Biochemist: The target is a bacterial cytochrome c domain-containing protein, with this sequence: MYLFYESEEIFMKKLTMYALLATSSLLASHSALAAGDKDKGKQLFQICANCHGEKARGNSDTKAPQLAGQYDWYLITQLKNFKAGIRGSDPKDINGATMRPMAMTLADDQAIEDVVAYITSMKPVKH

The starting binder is a nanobody: QVQLVESGGGSAQPGGSLRLSCAVSGSLSGIQALGWFRQAPGKQRELVARIITANGFTNYADSVKGRFTISRDNGWNTVYLQSNSLKPEDSAVYYCNVLQWDSSRLTFTAYWGQGTQVTVSS

Computed backbone of the complex, before any changes:
């Protein structure tokens, strides 16, 4: 009888300790993205403007689409997909293969947030 | 055409420093970005640091911020990576990269060096 009670108490103490360690680790790993900084985004956008235009309105000669007026969550997702090779890895995808090296110039998720904040501050035009 | 030759790689102790150099030669007109990428075995090539020629703006991977500094000479003929406080996870082949705007094709050409190995002992 006493042996069963002691082993259950030891098991519950170990389970509680693991839960505390797990929560601490998870909290530490999820911090650090700030809202996008439009001024840093403008600096990062300098190279993008060659194809997308200075106002992100696109250019049919470069086959670069308008980005101004696009949802921020869509732009973020596409830049992450290009960096990861989900888009732009197949050489038959000529325009995606051109865009992927440009997305890879954004060093981290904060750079993506920054450039997207700048892009979405610009107004679209009808094409 | 642009040719890139990296140098300055080698072995370091944890906490040590290495200075990588990239000699840039050939037709430099239209170069708009220079940078350093790295690739460890079994991993994708990742951007470490980049500098934009038009405005001097620098962008660093989060893993190297405060430890690594990209710089260049006045003519953009040499790009440097000062790599301080080195860690074992910094071990990789480091590649110099240049993006050159080609106005006749309306696209960028990416140029890569041969790579230089950085090994930080564990």
């Amino acid at each position: 009888m006493y042996l069963f009670y002691e082993s259950e108490e030891i098991f519950m103490k170990k389970l509680t300790m693991y839960a505390l360690l797990a929560t601490s680790s998870l909290l530490a790993s999820h911090s650090a993205l700030a809202a996008g900084d439009k001024d840093k985004g403008k600096q990062l956008f300098q190279i993008c403007a060659n194809c997308h235009g200075e106002k992100a309105r696109g250019n049919s000669d470069t086959k670069a689409p308008q980005l101004a007026g696009q949802y921020d969550w869509y732009l973020i997702t596409q830049l992450k997909n290009f960096k990861a090779g989900i888009r732009g890895s197949d050489p038959k995808d000529i325009n995606g293969a051109t865009m992927r090296p440009m997305a890879m110039t954004l060093a981290d998720d904060q750079a993506i947030e920054d450039v997207v904040a700048y892009i979405t501050s610009m107004k679209p035009v009808k094409h | 055409q642009v040719q890139l030759v990296e140098s300055g790689g080698g072995s370091a102790q944890p906490g040590g420093s290495l200075r990588l150099s990239c000699a840039v030669s050939g037709s430099l007109s239209g170069i708009q970005a220079l940078g350093w990428f790295r690739q460890a075995p079994g991993k994708q090539r990742e951007l470490v640091a980049r500098i934009i020629t038009a405005n001097g703006f620098t962008n660093y991977a989060d893993s190297v911020k405060g430890r690594f500094t990209i710089s260049r000479d006045n003519g953009w003929n040499t790009v440097y990576l000062q790599s301080n406080s080195l860690k074992p996870e910094d071990s990789a082949v480091y590649y110099c990269n240049v993006l050159q705007w080609d106005s006749s094709r309306l696209t960028f050409t990416a140029y890569w060096g041969q790579g230089t190995q950085v090994t930080v002992s564990s």

Where do they meet?

Structural biologist: Mainly along the target's helical residues from Lys40 to Cys51 and around Met102 to Thr105, plus nearby loops. The binder uses its three CDR loops and some framework. Numbering runs sequentially along each chain, without an antibody scheme. All structures and binding effects here are computed, not measured.

Biochemist: The first step swaps the binder's alanine 54 to threonine, leucine 99 to isoleucine and phenylalanine 108 to serine. What happens?

Structural biologist: The variant is a poorer predicted binder, with no reliable pose. In the parent sequence, our best so far, Ala54 touches the target's Gln46, while Leu99 and Phe108 in CDR3 cover its Ile47 and Met102. Serine probably leaves that hydrophobic patch underfilled, though the swaps cannot be separated.

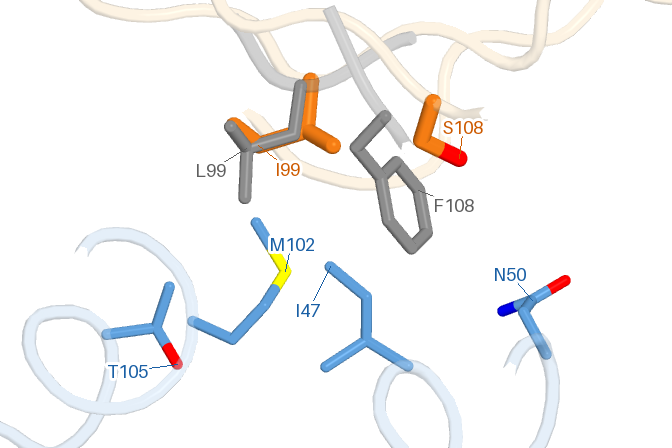
Phenylalanine 108 to serine and leucine 99 to isoleucine are overlaid on the parent pose near Ile47, Asn50, Met102 and Thr105, with old side chains gray, new ones orange and target residues blue. Here and below, any dashes link polar atoms that lie close in one sampled model; a bond that most other predictions lack is treated as absent in the text.

Biochemist: What about alanine 54 to serine, asparagine 55 to histidine and tryptophan 101 to histidine?

Structural biologist: Together they are predicted to impair binding severely, leaving the pose uncertain. Asn55 in CDR2 normally hydrogen-bonds to the target's Gln43 backbone, and Trp101 in CDR3 rests on its Asn50 and Cys51. Histidine may match neither the amide's geometry nor tryptophan's breadth.

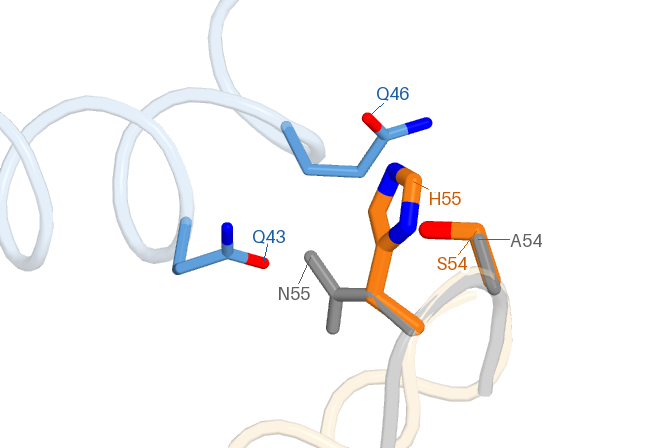
Asparagine 55 to histidine and alanine 54 to serine are overlaid on the parent pose beside the target's Gln43 and Gln46.

Biochemist: And glutamine 32 to leucine, phenylalanine 57 to methionine and asparagine 59 to isoleucine?

Structural biologist: That gives a far poorer predicted binder, with no dependable placement. Gln32 in CDR1 hydrogen-bonds to the target's Asn50, and Asn59 in CDR2 to its Ala107 backbone. Hydrocarbon side chains cannot do that. Methionine also removes the ring lying against the target's Lys40, Gln43 and Leu44.

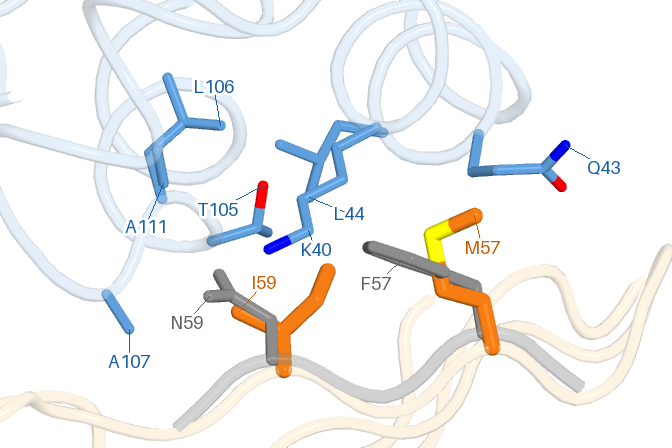
Asparagine 59 to isoleucine and phenylalanine 57 to methionine are overlaid on the parent pose near the target's Lys40, Gln43, Leu44 and Ala107.

Biochemist: How do serine 104 to aspartate and phenylalanine 108 to tyrosine fare?

Structural biologist: The pair is predicted to impair binding greatly, and no trustworthy pose emerges. Ser104 in CDR3 has no lasting target contact, and tyrosine retains the ring that meets the target's Ile47, Asn50 and Met102, so the contacts offer no explanation.

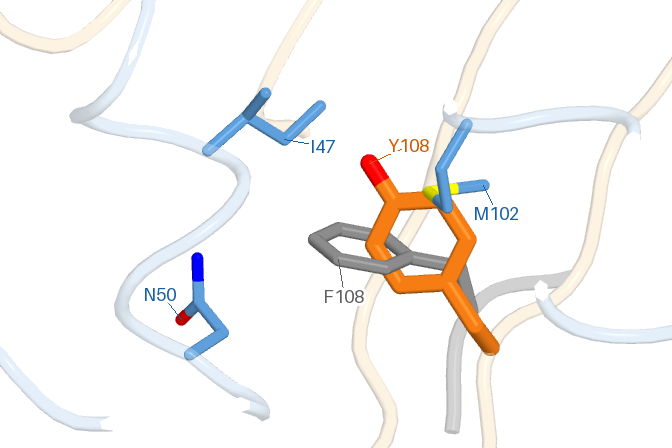
Phenylalanine 108 to tyrosine is overlaid on the parent pose by the target's Ile47, Asn50 and Met102.

Biochemist: Take isoleucine 52 to glutamate, alanine 54 to leucine and threonine 107 to serine.

Structural biologist: It is a much poorer predicted binder, without a settled pose. Ile52 and Ala54 in CDR2 lie against the target's Gln46, while Thr107 in CDR3 only grazes its Thr98. Burying a charge or adding bulk beside that helix could be costly.

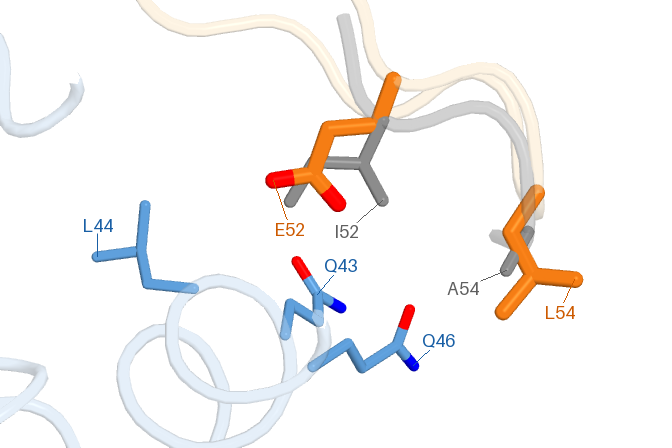
Isoleucine 52 to glutamate and alanine 54 to leucine appear with the target's Gln43, Leu44 and Gln46.

Biochemist: What of glutamine 32 to alanine with alanine 110 to asparagine?

Structural biologist: They are predicted to impair binding sharply, and the pose is unreliable. Alanine cannot keep the hydrogen bond to the target's Asn50. That is a plausible cause, since Ala110 in CDR3 has no stable contact to lose.

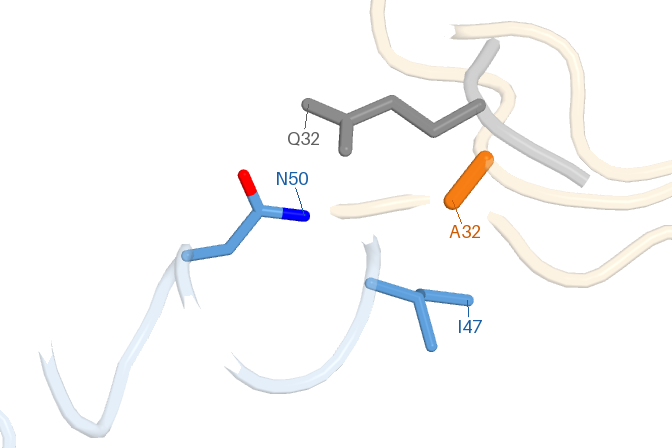
Glutamine 32 to alanine is shown near the target's Ile47 and Asn50.

Biochemist: And phenylalanine 57 to tyrosine with phenylalanine 108 to tyrosine?

Structural biologist: This is a better predicted binder and becomes the parent sequence. Tyr57 still lies against the target's Lys40, Gln43 and Leu44. Tyr108 keeps the old packing and adds hydrogen bonds to the target's Asn50 and Ile47 backbone. A hydroxyl-tipped ring seems suited to this partly polar patch, but neither swap is isolated, and Tyr108 fares badly alongside Asp104.

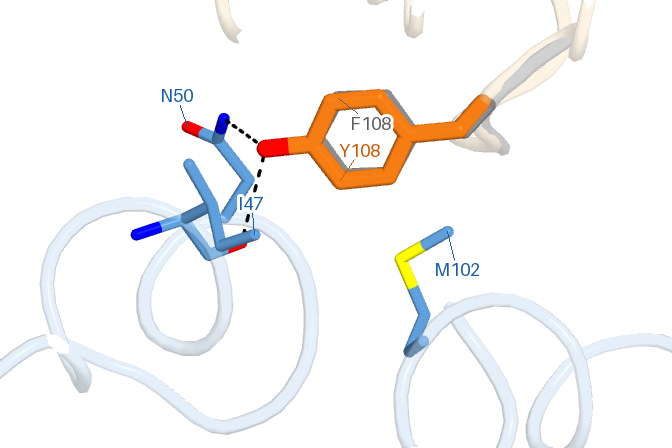
Phenylalanine 108 to tyrosine is shown among the target's Ile47, Asn50 and Met102.

Biochemist: What does alanine 54 to serine do alone?

Structural biologist: It is predicted to improve binding, so it joins the parent sequence. Both side chains just brush the target's Gln46, and the framework's Gln44 loses a hydrogen bond to the target's Ala84 backbone. A small polar group may suit this edge, but the contacts do not explain the gain.

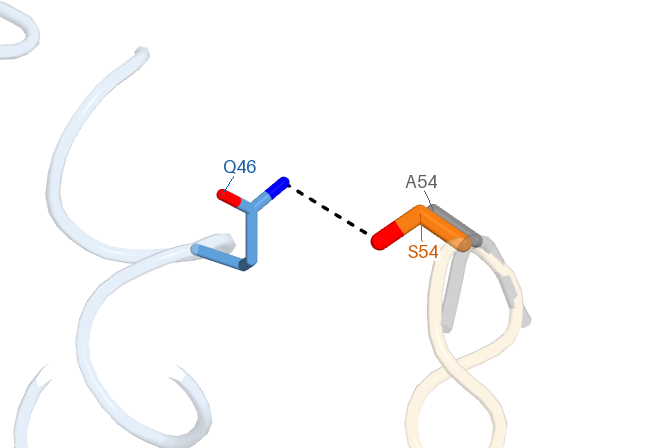
Alanine 54 to serine is shown beside the target's Gln46.

Biochemist: Next, glutamine 32 to tryptophan, serine 54 to glutamate and tryptophan 101 to isoleucine?

Structural biologist: The result is a far poorer predicted binder that cannot be placed with confidence. Gln32 and Trp101 both engage the target's Asn50, so losing the amide and the broad ring may undermine that area. Glutamate also brings charge near its Gln46.

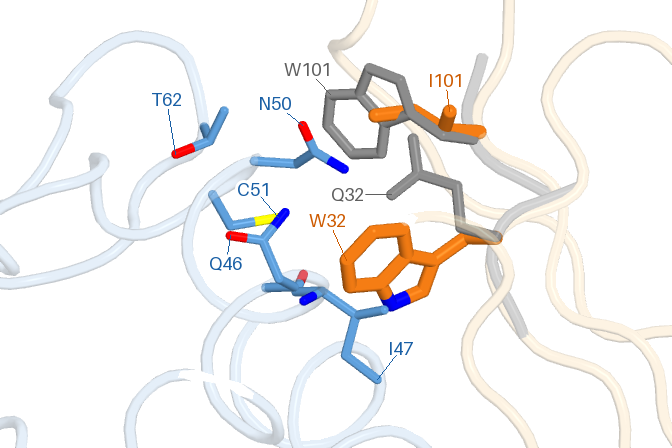
Glutamine 32 to tryptophan and tryptophan 101 to isoleucine are overlaid on the parent pose near the target's Gln46, Ile47, Asn50, Cys51 and Thr62.

Biochemist: How about arginine 50 to lysine?

Structural biologist: It is predicted to impair binding heavily. Like arginine, the lysine in CDR2 touches the target's Thr105. It even adds a hydrogen bond to that backbone, and the framework's Phe37 gains contact with the target's Met104. The contacts leave the loss unexplained: extra ones do not guarantee a better prediction.

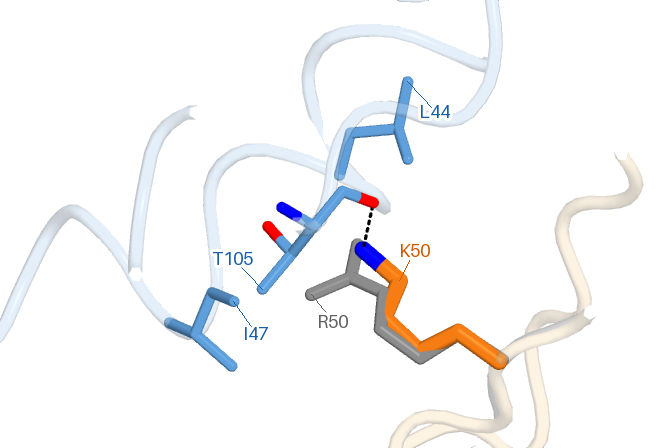
Arginine 50 to lysine appears with the target's Leu44, Ile47 and Thr105.

Biochemist: And serine 54 to lysine with tyrosine 108 to tryptophan?

Structural biologist: That makes a poorer predicted binder. Lys54 leans more fully on the target's Gln46, and Trp108 retains the packing, but the hydrogen bonds to the target's Ile47 and Asn50 vanish. Ile52 also leaves the target's Leu44. The missing hydroxyl may matter, though Lys54 could contribute.

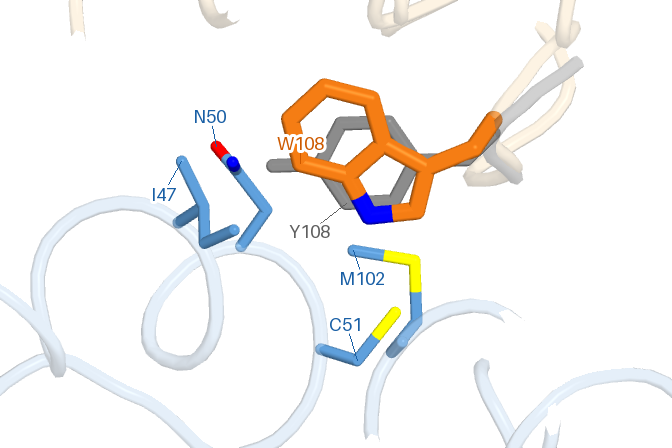
Tyrosine 108 to tryptophan is shown against the target's Ile47, Asn50, Cys51 and Met102.

Biochemist: Glycine 30 to asparagine?

Structural biologist: Predicted binding is essentially unchanged, and the parent sequence stays. Neither residue at this CDR1 position holds a persistent target contact.

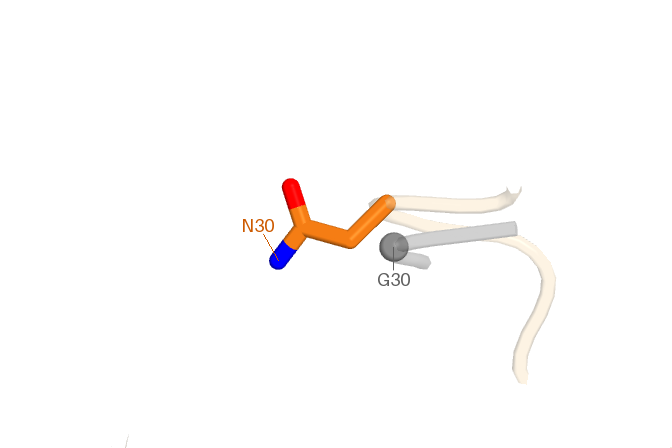
Glycine 30 to asparagine is shown with no target residue close enough to draw.

Biochemist: What about isoleucine 52 to tryptophan, asparagine 59 to leucine and leucine 106 to serine?

Structural biologist: They are predicted to impair binding drastically, with no credible pose. Ile52 now fits against the target's Leu44 and Ile47, where tryptophan may be too large. Leu59 cannot make asparagine's side-chain hydrogen bonds, and Ser106 in CDR3 offers less surface to the target's Asp61.

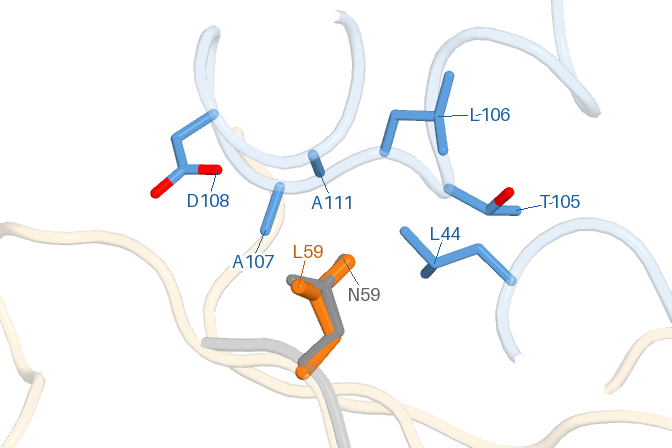
Asparagine 59 to leucine is overlaid on the parent pose near the target's Leu44, Thr105, Ala107 and Asp108.

Biochemist: Then arginine 50 to lysine, tyrosine 57 to leucine and asparagine 59 to lysine?

Structural biologist: This is a much poorer predicted binder, its pose unresolved. Lys50 is already unfavorable alone. The other swaps remove the ring beside the target's Leu44 and the amide bonded to its Ala107 backbone, at an unknown further cost.

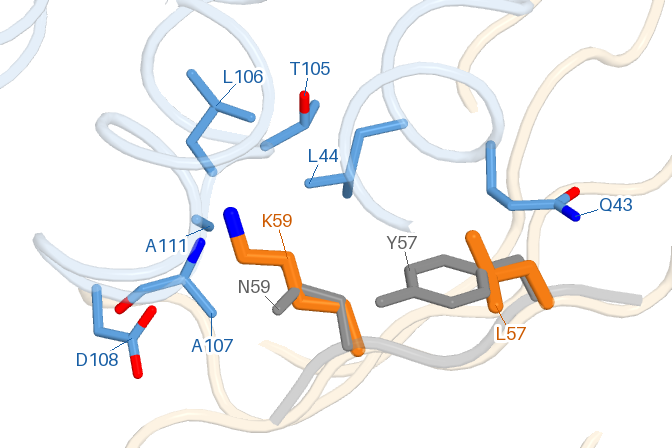
Asparagine 59 to lysine and tyrosine 57 to leucine are overlaid on the parent pose near the target's Gln43, Leu44, Ala107 and Asp108.

Biochemist: And leucine 28 to threonine, glutamine 100 to lysine and alanine 110 to glutamate?

Structural biologist: The combination is predicted to improve binding and enters the parent sequence. Positions 28 in CDR1 and 100 in CDR3 have no regular target contact before or after. The longer Glu110 reaches the target's Pro101, while Arg50 loses touch with its Thr105. That added reach may help, but no swap can be credited individually.

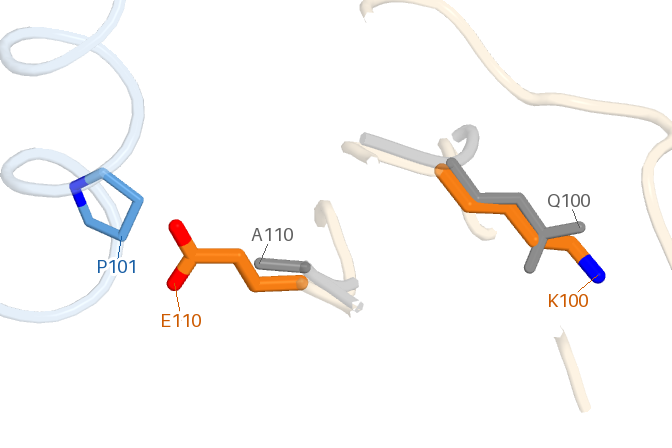
Alanine 110 to glutamate and glutamine 100 to lysine appear with the target's Pro101.

Biochemist: How do tyrosine 57 to valine and tryptophan 101 to lysine compare?

Structural biologist: They yield a far poorer predicted binder, lacking a convincing pose. Both remove aromatic rings, from the target's Lys40, Gln43 and Leu44 on one side and its Asn50 and Cys51 on the other. The replacements probably cover those surfaces less well.

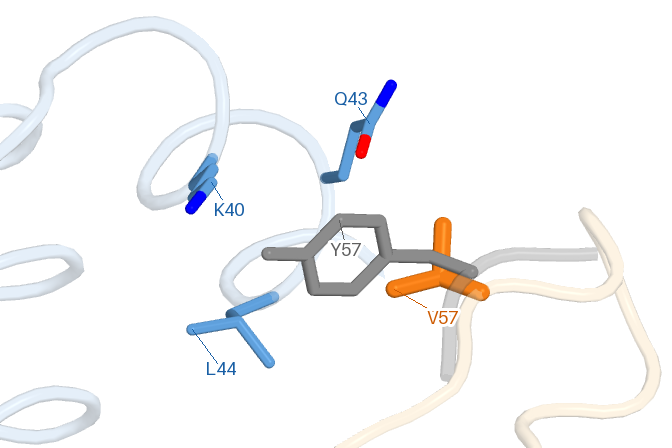
Tyrosine 57 to valine is shown by the target's Lys40, Gln43 and Leu44.

Biochemist: Threonine 107 to arginine?

Structural biologist: It is about as good a predicted binder, and is not kept. Threonine merely skims the target's Thr98 and arginine finds no consistent partner, suggesting a peripheral position.

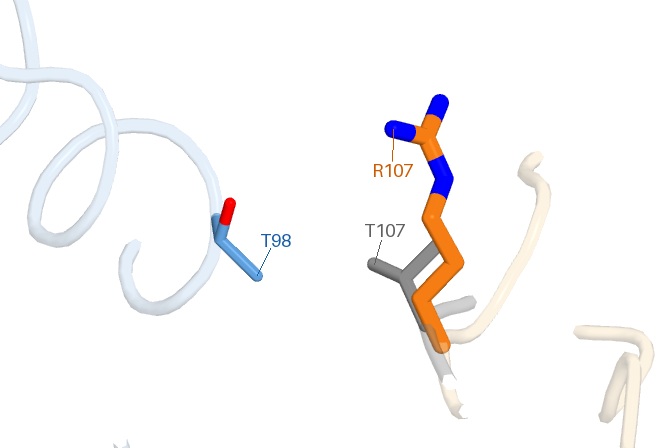
Threonine 107 to arginine is shown near the target's Thr98.

Biochemist: And asparagine 55 to histidine by itself?

Structural biologist: That is predicted to impair binding severely, leaving no reliable pose. Asparagine's compact amide hydrogen-bonds to the target's Gln43 backbone, and the bulkier ring probably cannot reproduce that fit. This swap may also account for the second step's loss.

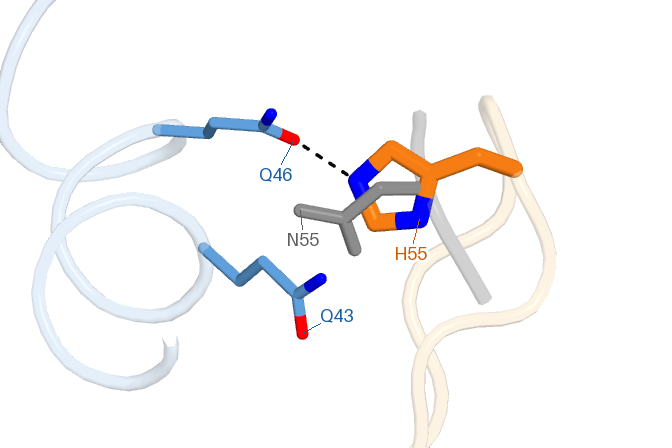
Asparagine 55 to histidine is shown beside the target's Gln43 and Gln46.

Biochemist: Which design comes out best overall?

Structural biologist: The one carrying Thr28, Ser54, Tyr57, Lys100, Tyr108 and Glu110. It is a far better predicted binder than the start, with a confidently modelled interface: QVQLVESGGGSAQPGGSLRLSCAVSGSTSGIQALGWFRQAPGKQRELVARIITSNGYTNYADSVKGRFTISRDNGWNTVYLQSNSLKPEDSAVYYCNVLKWDSSRLTYTEYWGQGTQVTVSS

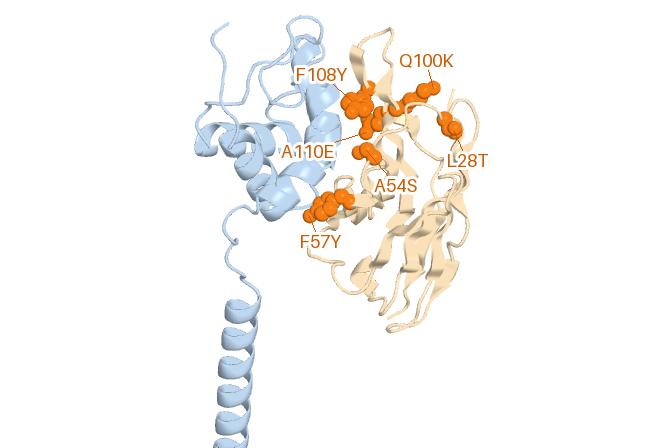
The final complex shows the target in pale blue, the binder in pale orange and side chains differing from the start as orange spheres.

Biochemist: So what does this target want from a binder?

Structural biologist: The predictions favor aromatic cover supported by hydrogen bonds. In the binder, that means Tyr57 against the target's Lys40, Gln43 and Leu44, Trp101 against its Asn50 and Cys51, and Tyr108 on its Ile47 and Met102. Amides at binder positions 32, 55 and 59 bond to the target's Asn50 and its backbone at Gln43, Thr105 and Ala107.

The binder's Ile52 and Leu99 supply hydrophobic packing, small Ser54 suits the edge, and Glu110 meets the target's Pro101. The untested framework residues Phe37, Leu47 and Lys65 complete the fit, with Lys65 forming a salt bridge to the target's Asp108.

The clearest swaps to avoid are arginine 50 to lysine and asparagine 55 to histidine, each unfavorable alone. Removing the aromatic rings, replacing the other amides or enlarging positions 52 and 54 also looks risky, though that evidence comes only from combined swaps.